Lecture notes: reshaping a nanobody interface on an AAA+ ATPase domain

The target is an AAA+ ATPase domain-containing protein from Chromobacterium haemolyticum, and the binder is a nanobody, a single antibody domain. Every structure and every ranking below comes from computed predictions of the interface, not from a laboratory measurement. Residues are numbered sequentially along each chain, not by an antibody scheme.

Target sequence: MAKRELWPAAMQVWQVTGEKGAGKTRLASALGEVARQHGLAVEMADDVTAAGQLHGLLKMRTTAPDLLIVVSEHPLDFPRPADMVLHLNRGDAGKVEQLAAQVWARESRKEQTS

Starting binder sequence: DVQLVESGGGLVNPGGSLRLSCAASGRTFSISTMGWFRQAPGKEREFVVAINWRGTTYDAVSLEGRFTISRDNAKNTVYLQINSLRPEDTAVYYCASYRGGKGGYGLYPEENDYWGQGTLVTVSS

Backbone model:
Amino acid sequence: MAKRELWPAAMQVWQVTGEKGAGKTRLASALGEVARQHGLAVEMADDVTAAGQLHGLLKMRTTAPDLLIVVSEHPLDFPRPADMVLHLNRGDAGKVEQLAAQVWARESRKEQTS
Amino acid sequence: DVQLVESGGGLVNPGGSLRLSCAASGRTFSISTMGWFRQAPGKEREFVVAINWRGTTYDAVSLEGRFTISRDNAKNTVYLQINSLRPEDTAVYYCASYRGGKGGYGLYPEENDYWGQGTLVTVSS
Repeated sequence: MAKRELWPAAMQVWQVTGEKGAGKTRLASALGEVARQHGLAVEMADDVTAAGQLHGLLKMRTTAPDLLIVVSEHPLDFPRPADMVLHLNRGDAGKVEQLAAQVWARESRKEQTS
Repeated sequence: DVQLVESGGGLVNPGGSLRLSCAASGRTFSISTMGWFRQAPGKEREFVVAINWRGTTYDAVSLEGRFTISRDNAKNTVYLQINSLRPEDTAVYYCASYRGGKGGYGLYPEENDYWGQGTLVTVSS
């Protein structure tokens, strides 16, 4: 069967990792919300324990999202390397929205210098 | 046996920069994930940054990209560049090595196989 590219290079893959209760889902949601406000197609997968769990999610789409955000306790081995791995330490849960804004501010700066 | 020796700590002014080094001895540096952790007085040791054998880096999001890890496999050394230092960065900084094969990635203190003795960074207030 001809395989549509499920992991194209143009799709950004961001991992959000940390222990339960560290704020992973909230950080991922906040990151995704900002991306959507900028017109990006975002897919978020929560409570992922293996990269294979994403196959169905990506296969059901007609086009790949611009950004795939994967929430997991530990980093995962994807068919291609994640573009960014963001780890939450235990003390970060109370400032997740601020952290999301900081991530996007830094990403905007990288675009200015490239 | 793997031995890790950190160096480069000291007293710095707020807003300054500091580069820490971690020299590794032993056979498996080039296939290990190398990481930096820190422990402030009265706090738990927390993750700062790590770099795996393929060069993928992992960052603690709360540190706002101010901490950059690099590795030099020819010298069996990892470096931690710390920019825009703040008083809350005052801590003992530890180098750690995770050999792999245990279902983790070395981002948690309990996953790491080898630790250095630490180097103190003090940021004056």

The starting design sits against a target surface built from the stretch His74 to Asp92, with Gly18, Glu19, Leu27 and the helix from Leu99 to Arg106 alongside. From the binder's framework, Phe47 and Val61 lie against nonpolar parts of this surface, Glu44 pairs with target Arg90, and Glu64 hydrogen-bonds to target Gln102. From CDR2, Tyr58 covers target Pro75 and Val85, while the backbone of Asp59 bonds to that of target His87. From CDR3, Tyr105, Leu107, Tyr108 and Glu111 reach the region around target Pro75, His74 and His87. Binder Glu110 lies near target Glu19, a pairing of like charges. This design is the first baseline, and each mutant is compared with the baseline of its moment.

Mutant 1. The substitutions are Asp59Tyr in CDR2 and Tyr105Phe, Leu107Phe and Glu110Asp in CDR3. In the baseline, Tyr105 hydrogen-bonds to target Asp77 and to the backbone of Pro75, and Leu107 rests on target Pro75 and His87. The mutant's predicted affinity for the target decreases, and the baseline stands. The model cannot place this mutant reliably, so its contacts explain nothing. Phenylalanine at 105 does lack the hydroxyl that tyrosine uses for hydrogen bonding, which may contribute.

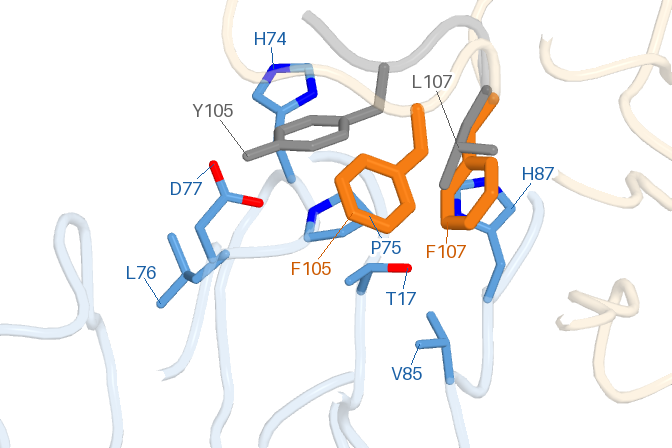
Close-up of Tyr105Phe and Leu107Phe near target Pro75, Asp77 and His87, with the old side chains gray, the new ones orange and the target's residues blue. These views use one predicted model apiece and draw its polar contacts as dashes; the discussion ignores those that don't recur across predictions.

Mutant 2. A single substitution, Leu107Gly, removes the CDR3 side chain that lies on target Pro75 and His87. In this mutant, the predicted bond with the target is much stronger than in the baseline, and Gly107 is carried forward. The backbone of Gly107 now hydrogen-bonds to target His87, and binder Asp59 gains a salt bridge with target Arg106. Some contacts vanish, including the Glu44 pairing with target Arg90. The new attraction between opposite charges at Asp59 is a likely part of the gain.

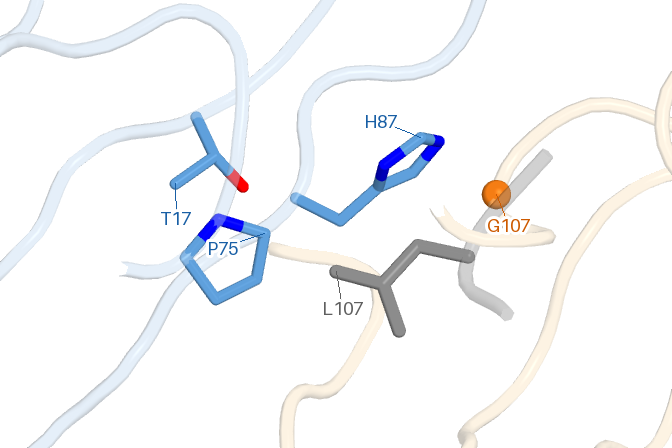
Close-up of Leu107Gly, with target Thr17, Pro75 and His87.

Mutant 3. Four substitutions come together: Asp59Glu, Gly103Ser, Tyr105Ser and Gly107Val. In the baseline, Asp59 pairs with target Arg106, the backbone of Gly103 bonds to target His74, Tyr105 touches target His74, Pro75 and His87, and the backbone of Gly107 bonds to target His87. Relative to the baseline, predicted affinity rises, and all four are carried forward. Glu59 keeps the salt bridge and also lies against target Leu86. Val107 covers target Pro75 and His87, Ser105 bonds to target His74, and Ser103 makes no lasting contact. Valine probably restores nonpolar contact that glycine cannot offer, though no single edit can be credited.

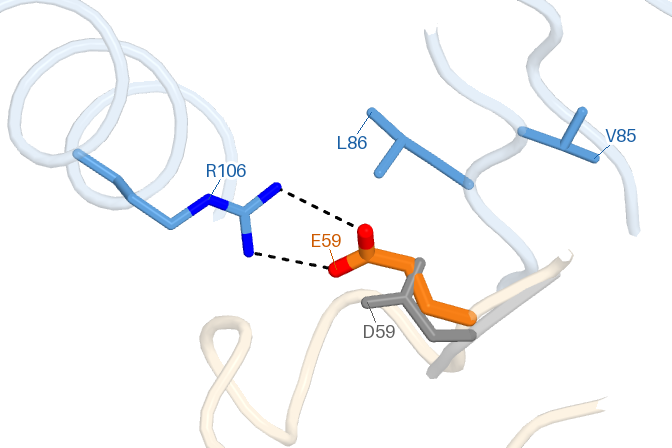
Close-up of Asp59Glu, with target Val85, Leu86 and Arg106.

Mutant 4. The substitutions are Thr56Leu and Tyr58Phe in CDR2, and Ser105Gln and Glu111Asn in CDR3. In the baseline, Thr56 only grazes target Pro81 and Val85, Tyr58 covers target Pro75 and Val85, and Ser105 and Glu111 each hydrogen-bond to target His74. The mutant's predicted affinity decreases sharply, and the baseline stands. Leu56 now rests on target Val85 and Phe58 keeps its predecessor's contacts, but both hydrogen bonds to His74 are gone. Asparagine is shorter than glutamate and uncharged, so the loss at 111 may contribute.

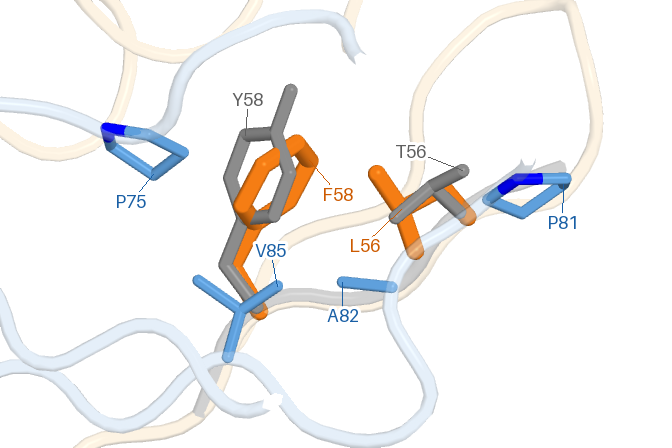
Close-up of Tyr58Phe and Thr56Leu, with target Pro75, Pro81, Ala82 and Val85.

Mutant 5. Here the substitutions are Asn52Ser, Tyr58Phe, Gly104Lys and Ser105Leu. Asn52 lightly touches target Asp77, Gly104 lightly touches target His74, and Tyr58 and Ser105 have the roles just described. The predicted bond with the target is much weaker than in the baseline, which stands. Ser52 loses its light touch, Lys104 keeps one, and Leu105 stays against target Pro75 without the hydrogen bond to His74. Phe58 again covers the same residues. These modest changes do not account for so large a fall.

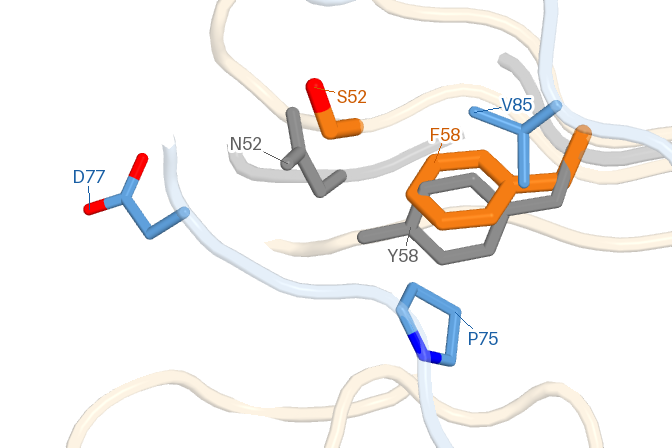
Close-up of Tyr58Phe and Asn52Ser, with target Pro75, Asp77 and Val85.

Mutant 6. Arg99Ser changes a CDR3 residue that makes no lasting contact with the target. Relative to the baseline, predicted affinity stays about level, and the substitution is not carried forward. Ser99 is equally free of contacts, although Ser105 loses its hydrogen bond to target His74. That bond therefore seems to be worth little here.

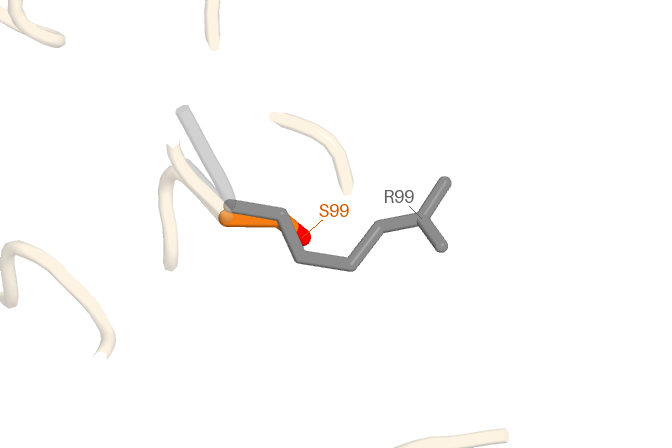
Close-up of Arg99Ser, with no target residue close enough to be drawn.

Mutant 7. The substitutions are Thr56Asn, Thr57Val, Gly104Ile and Val107Ala. Residues 56, 57 and 104 touch the target only lightly, whereas Val107 covers target Pro75 and His87. The mutant's predicted affinity decreases sharply, and the baseline stands. Asn56 settles against target Pro81, Val57 and Ile104 change little, and Ala107 reaches His87 but no longer Pro75. Alanine's smaller nonpolar surface may be part of the cost, but the four edits cannot be separated.

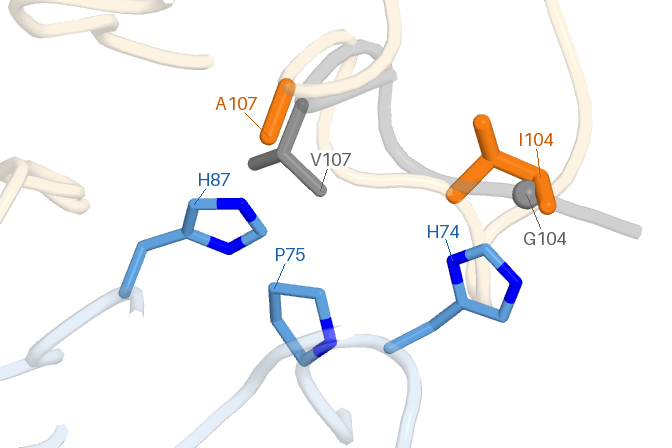
Close-up of Val107Ala and Gly104Ile, with target His74, Pro75 and His87.

Mutant 8. Tyr108Lys stands alone. In the baseline, the side chain of Tyr108 hydrogen-bonds to the backbone of target Gly18, Glu19 and Glu73, and its ring lies against target His74 and His87. The predicted bond with the target is much weaker than in the baseline, which stands. Lys108 only brushes target Glu19 and His74. Lysine has neither an aromatic ring nor a hydroxyl, and its positive charge, even beside Glu19, apparently does not compensate.

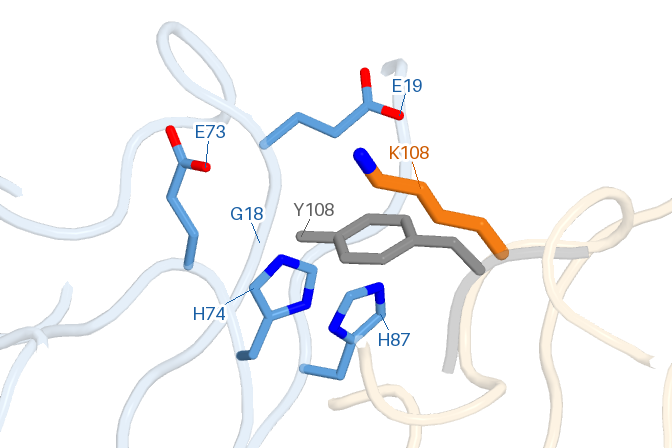
Close-up of Tyr108Lys, with target Gly18, Glu19, Glu73, His74 and His87.

Mutant 9. The substitutions are Arg54Tyr, Tyr58Glu, Glu59Gly and Tyr108Phe. Arg54 lightly touches target Asp77 and Phe78, Glu59 pairs with target Arg106, and Tyr58 and Tyr108 hold the contacts already described. Relative to the baseline, predicted affinity falls steeply, and nothing is carried forward. The model gives no trustworthy placement, so new contacts cannot be read. Still, glycine has no charge to offer Arg106, and phenylalanine cannot make tyrosine's side-chain hydrogen bonds, so either loss may matter.

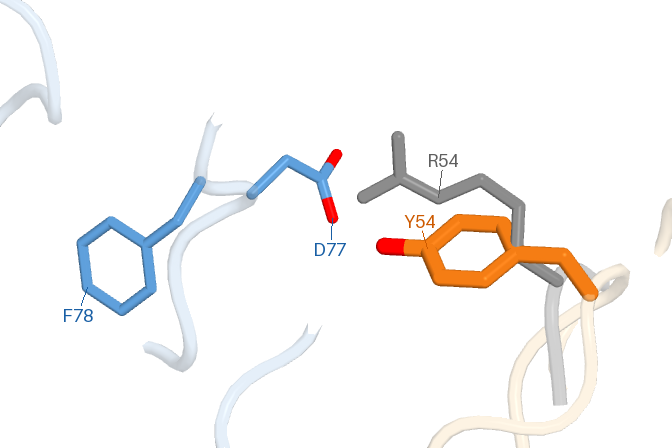
Close-up of Arg54Tyr, with the mutant laid onto the earlier design's pose and target Asp77 and Phe78 drawn.

Mutant 10. Gly101Ala adds one methyl group to a CDR3 residue with no lasting target contact. The mutant's predicted affinity is essentially maintained, and the baseline stands. Ala101 makes no lasting contact either, which fits the level result.

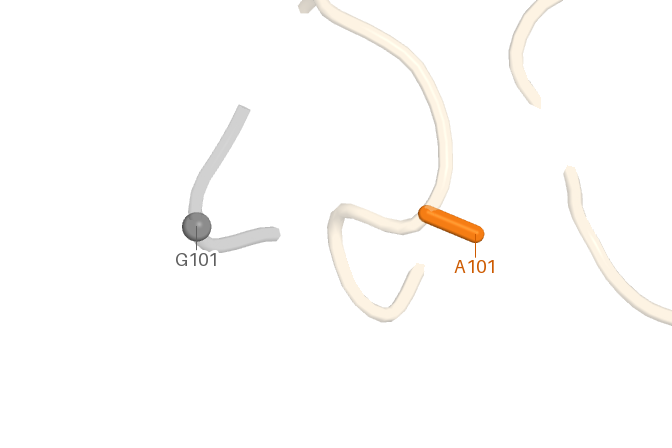
Close-up of Gly101Ala, with the old binder laid onto the new pose and no target residue close enough to be drawn.

Mutant 11. The substitutions are Trp53Ser in CDR2, and Tyr98Gly, Gly100Arg and Asn112Gln in CDR3. None of the four original residues has a lasting contact with the target. The predicted bond with the target is stronger than in the baseline, and all four are carried forward. None of the new residues touches the target steadily either. Glu111 now rests against target His74 as well as bonding to it, while Ser105 loses its contacts with His74 and Pro75. These shifts do not clearly explain the gain, which may be indirect.

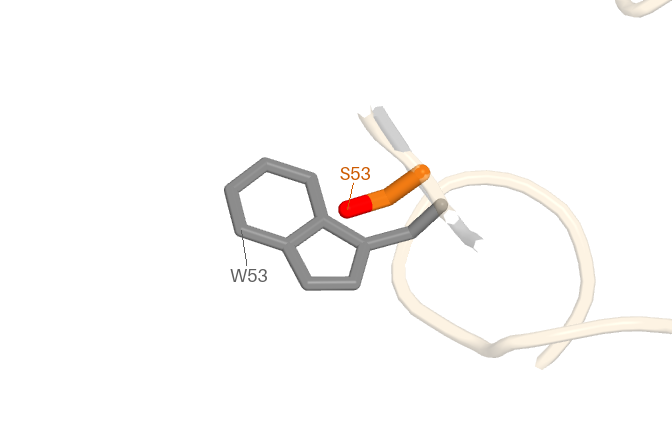
Close-up of Trp53Ser, with no target residue close enough to be drawn.

Mutant 12. Thr56Val replaces a CDR2 side chain that lightly touches target Pro81, Ala82 and Val85. Relative to the baseline, predicted affinity stays about level, and the baseline stands. Val56 lies more firmly against Pro81, a plausible nonpolar match, yet it brings no clear benefit.

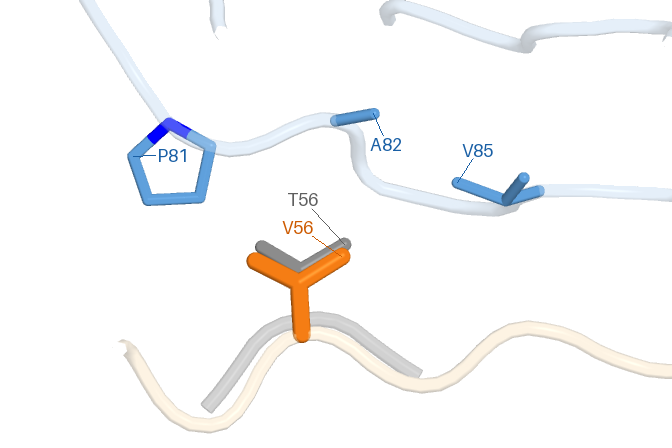
Close-up of Thr56Val, with target Pro81, Ala82 and Val85.

Mutant 13. The substitutions are Glu59Asp, Gly104Tyr, Val107Ile and Tyr108His. They alter the salt bridge to target Arg106, a light contact with target His74 and Pro75, the valine covering target Pro75 and His87, and the tyrosine bonded near target Glu19. The mutant's predicted affinity decreases sharply, and the baseline stands. No reliable placement emerges, so the contacts cannot say which edit is responsible.

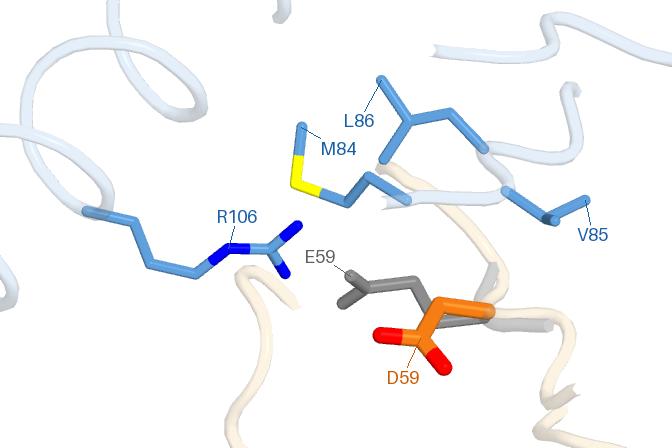
Close-up of Glu59Asp, with target Met84, Val85, Leu86 and Arg106.

Mutant 14. Thr56Ser trims the same lightly placed CDR2 side chain. The predicted bond with the target is about as strong as in the baseline, which stands. Ser56 grazes only target Pro81, and Arg54 loses its hydrogen bond to the backbone of target Phe78. Neither contact appears to carry much weight.

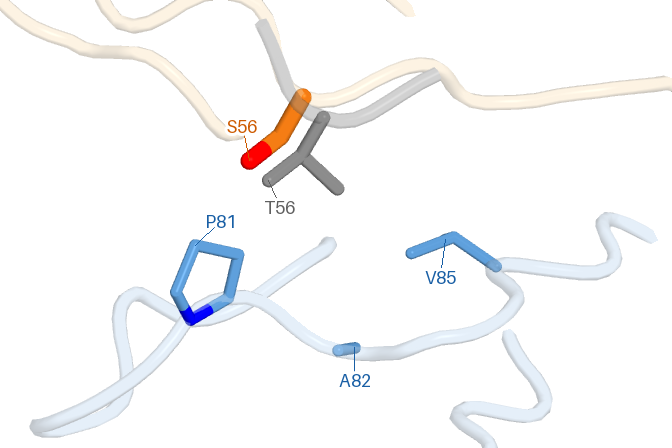
Close-up of Thr56Ser, with target Pro81, Ala82 and Val85.

Mutant 15. The substitutions are Tyr58Asn, Ser103Pro, Tyr108Asp and Glu110Asp. Tyr58 covers target Pro75 and Val85, Ser103 lightly touches target Pro75 and Asp77, Tyr108 holds its hydrogen bonds, and Glu110 sits near target Glu19. Relative to the baseline, predicted affinity falls steeply, and nothing is carried forward. Asn58 gains hydrogen bonds to target Thr17 and the backbone of His87, and Pro103 rests on target His74. However, Asp108 and Asp110 make no steady contact, and Glu111 lets go of His74. A negative charge at 108 probably suits the neighborhood of Glu19 poorly.

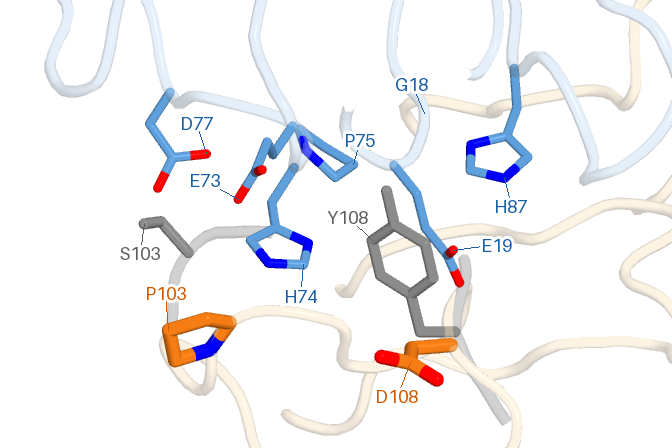
Close-up of Tyr108Asp and Ser103Pro, with target Gly18, Glu19, Glu73, His74, Pro75, Asp77 and His87.

Mutant 16. Thr56Lys puts a long, positively charged side chain where threonine makes only light contacts. The mutant's predicted affinity decreases, and the baseline stands. Lys56 hydrogen-bonds to the backbone of target Ala82 and lies against that residue, while Arg54 again loses its bond to Phe78. Because Thr56Ser loses that same bond at no clear cost, the contacts leave this result unexplained.

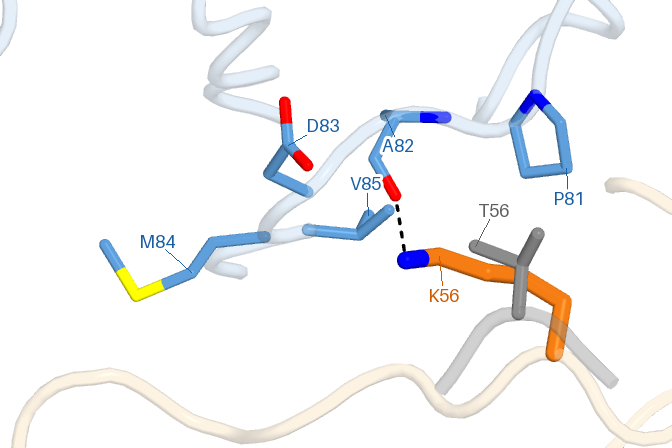
Close-up of Thr56Lys, with target Pro81, Ala82, Asp83, Met84 and Val85.

Mutant 17. The substitutions are Tyr58Asn, Glu59Leu, Gly104Met and Tyr108Thr. The baseline residues cover target Pro75 and Val85, pair with target Arg106, lightly touch target His74 and Pro75, and bond near target Glu19, in that order. The predicted bond with the target is much weaker than in the baseline, which stands. The placement is again unreliable. Leucine cannot form a salt bridge with Arg106 and threonine has no aromatic ring, so both may contribute.

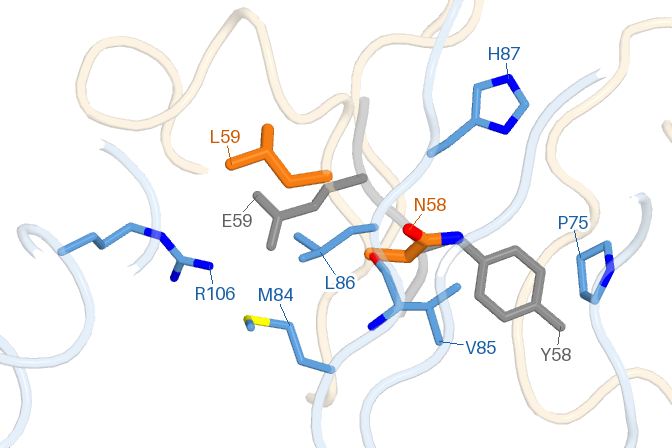
Close-up of Glu59Leu and Tyr58Asn, with target Pro75, Met84, Val85, Leu86, His87 and Arg106.

The best design overall is therefore mutant 11, which also carries the substitutions kept from mutant 3. Its predicted affinity is far above that of the starting design.

Final binder sequence: DVQLVESGGGLVNPGGSLRLSCAASGRTFSISTMGWFRQAPGKEREFVVAINSRGTTYEAVSLEGRFTISRDNAKNTVYLQINSLRPEDTAVYYCASGRRGKSGSGVYPEEQDYWGQGTLVTVSS

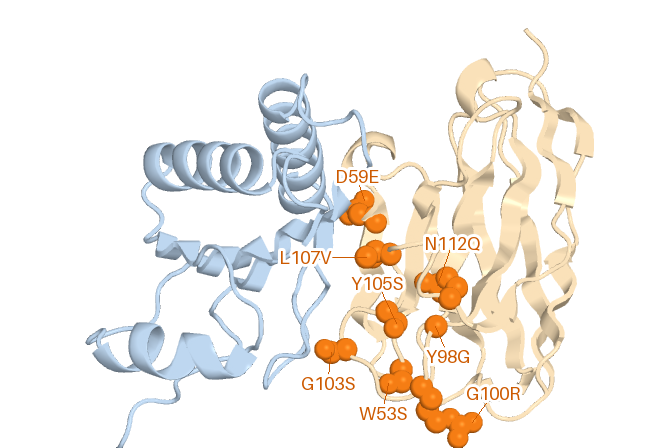
The whole final complex, with the target pale blue, the binder pale orange and the side chains that differ from the start shown as orange spheres.

What does this target want from a binder? The predictions most clearly favor tyrosine at 108, where an aromatic ring meets His74 and His87 and a hydroxyl can hydrogen-bond to nearby backbone. Lysine alone is costly there, and phenylalanine, histidine, aspartate and threonine all appear in losing groups. At 59 they favor an acidic side chain facing Arg106. Glutamate is in the best design, and glycine and leucine occur only in mutants that fare much worse, though never alone.

Position 107 favors a fit to Pro75 and His87 without excess bulk. Glycine alone improves greatly on leucine, and valine arrives in a further improvement, while alanine, isoleucine and phenylalanine appear only in losing groups. Tyrosine at 58 is best kept, since every mutant that changes it does far worse, although other edits always accompany it. Glu111, with its bond to His74, also deserves caution, but its replacement is never isolated.

Position 56 tolerates serine or valine but not lysine, so a new hydrogen bond is no guarantee of a better design. Framework residues Phe47, Val61 and Glu64 hold steady contacts and are never varied, so their importance remains untested. Finally, the gain in mutant 11 shows that residues away from the interface can matter in these predictions, even when the contacts do not reveal why.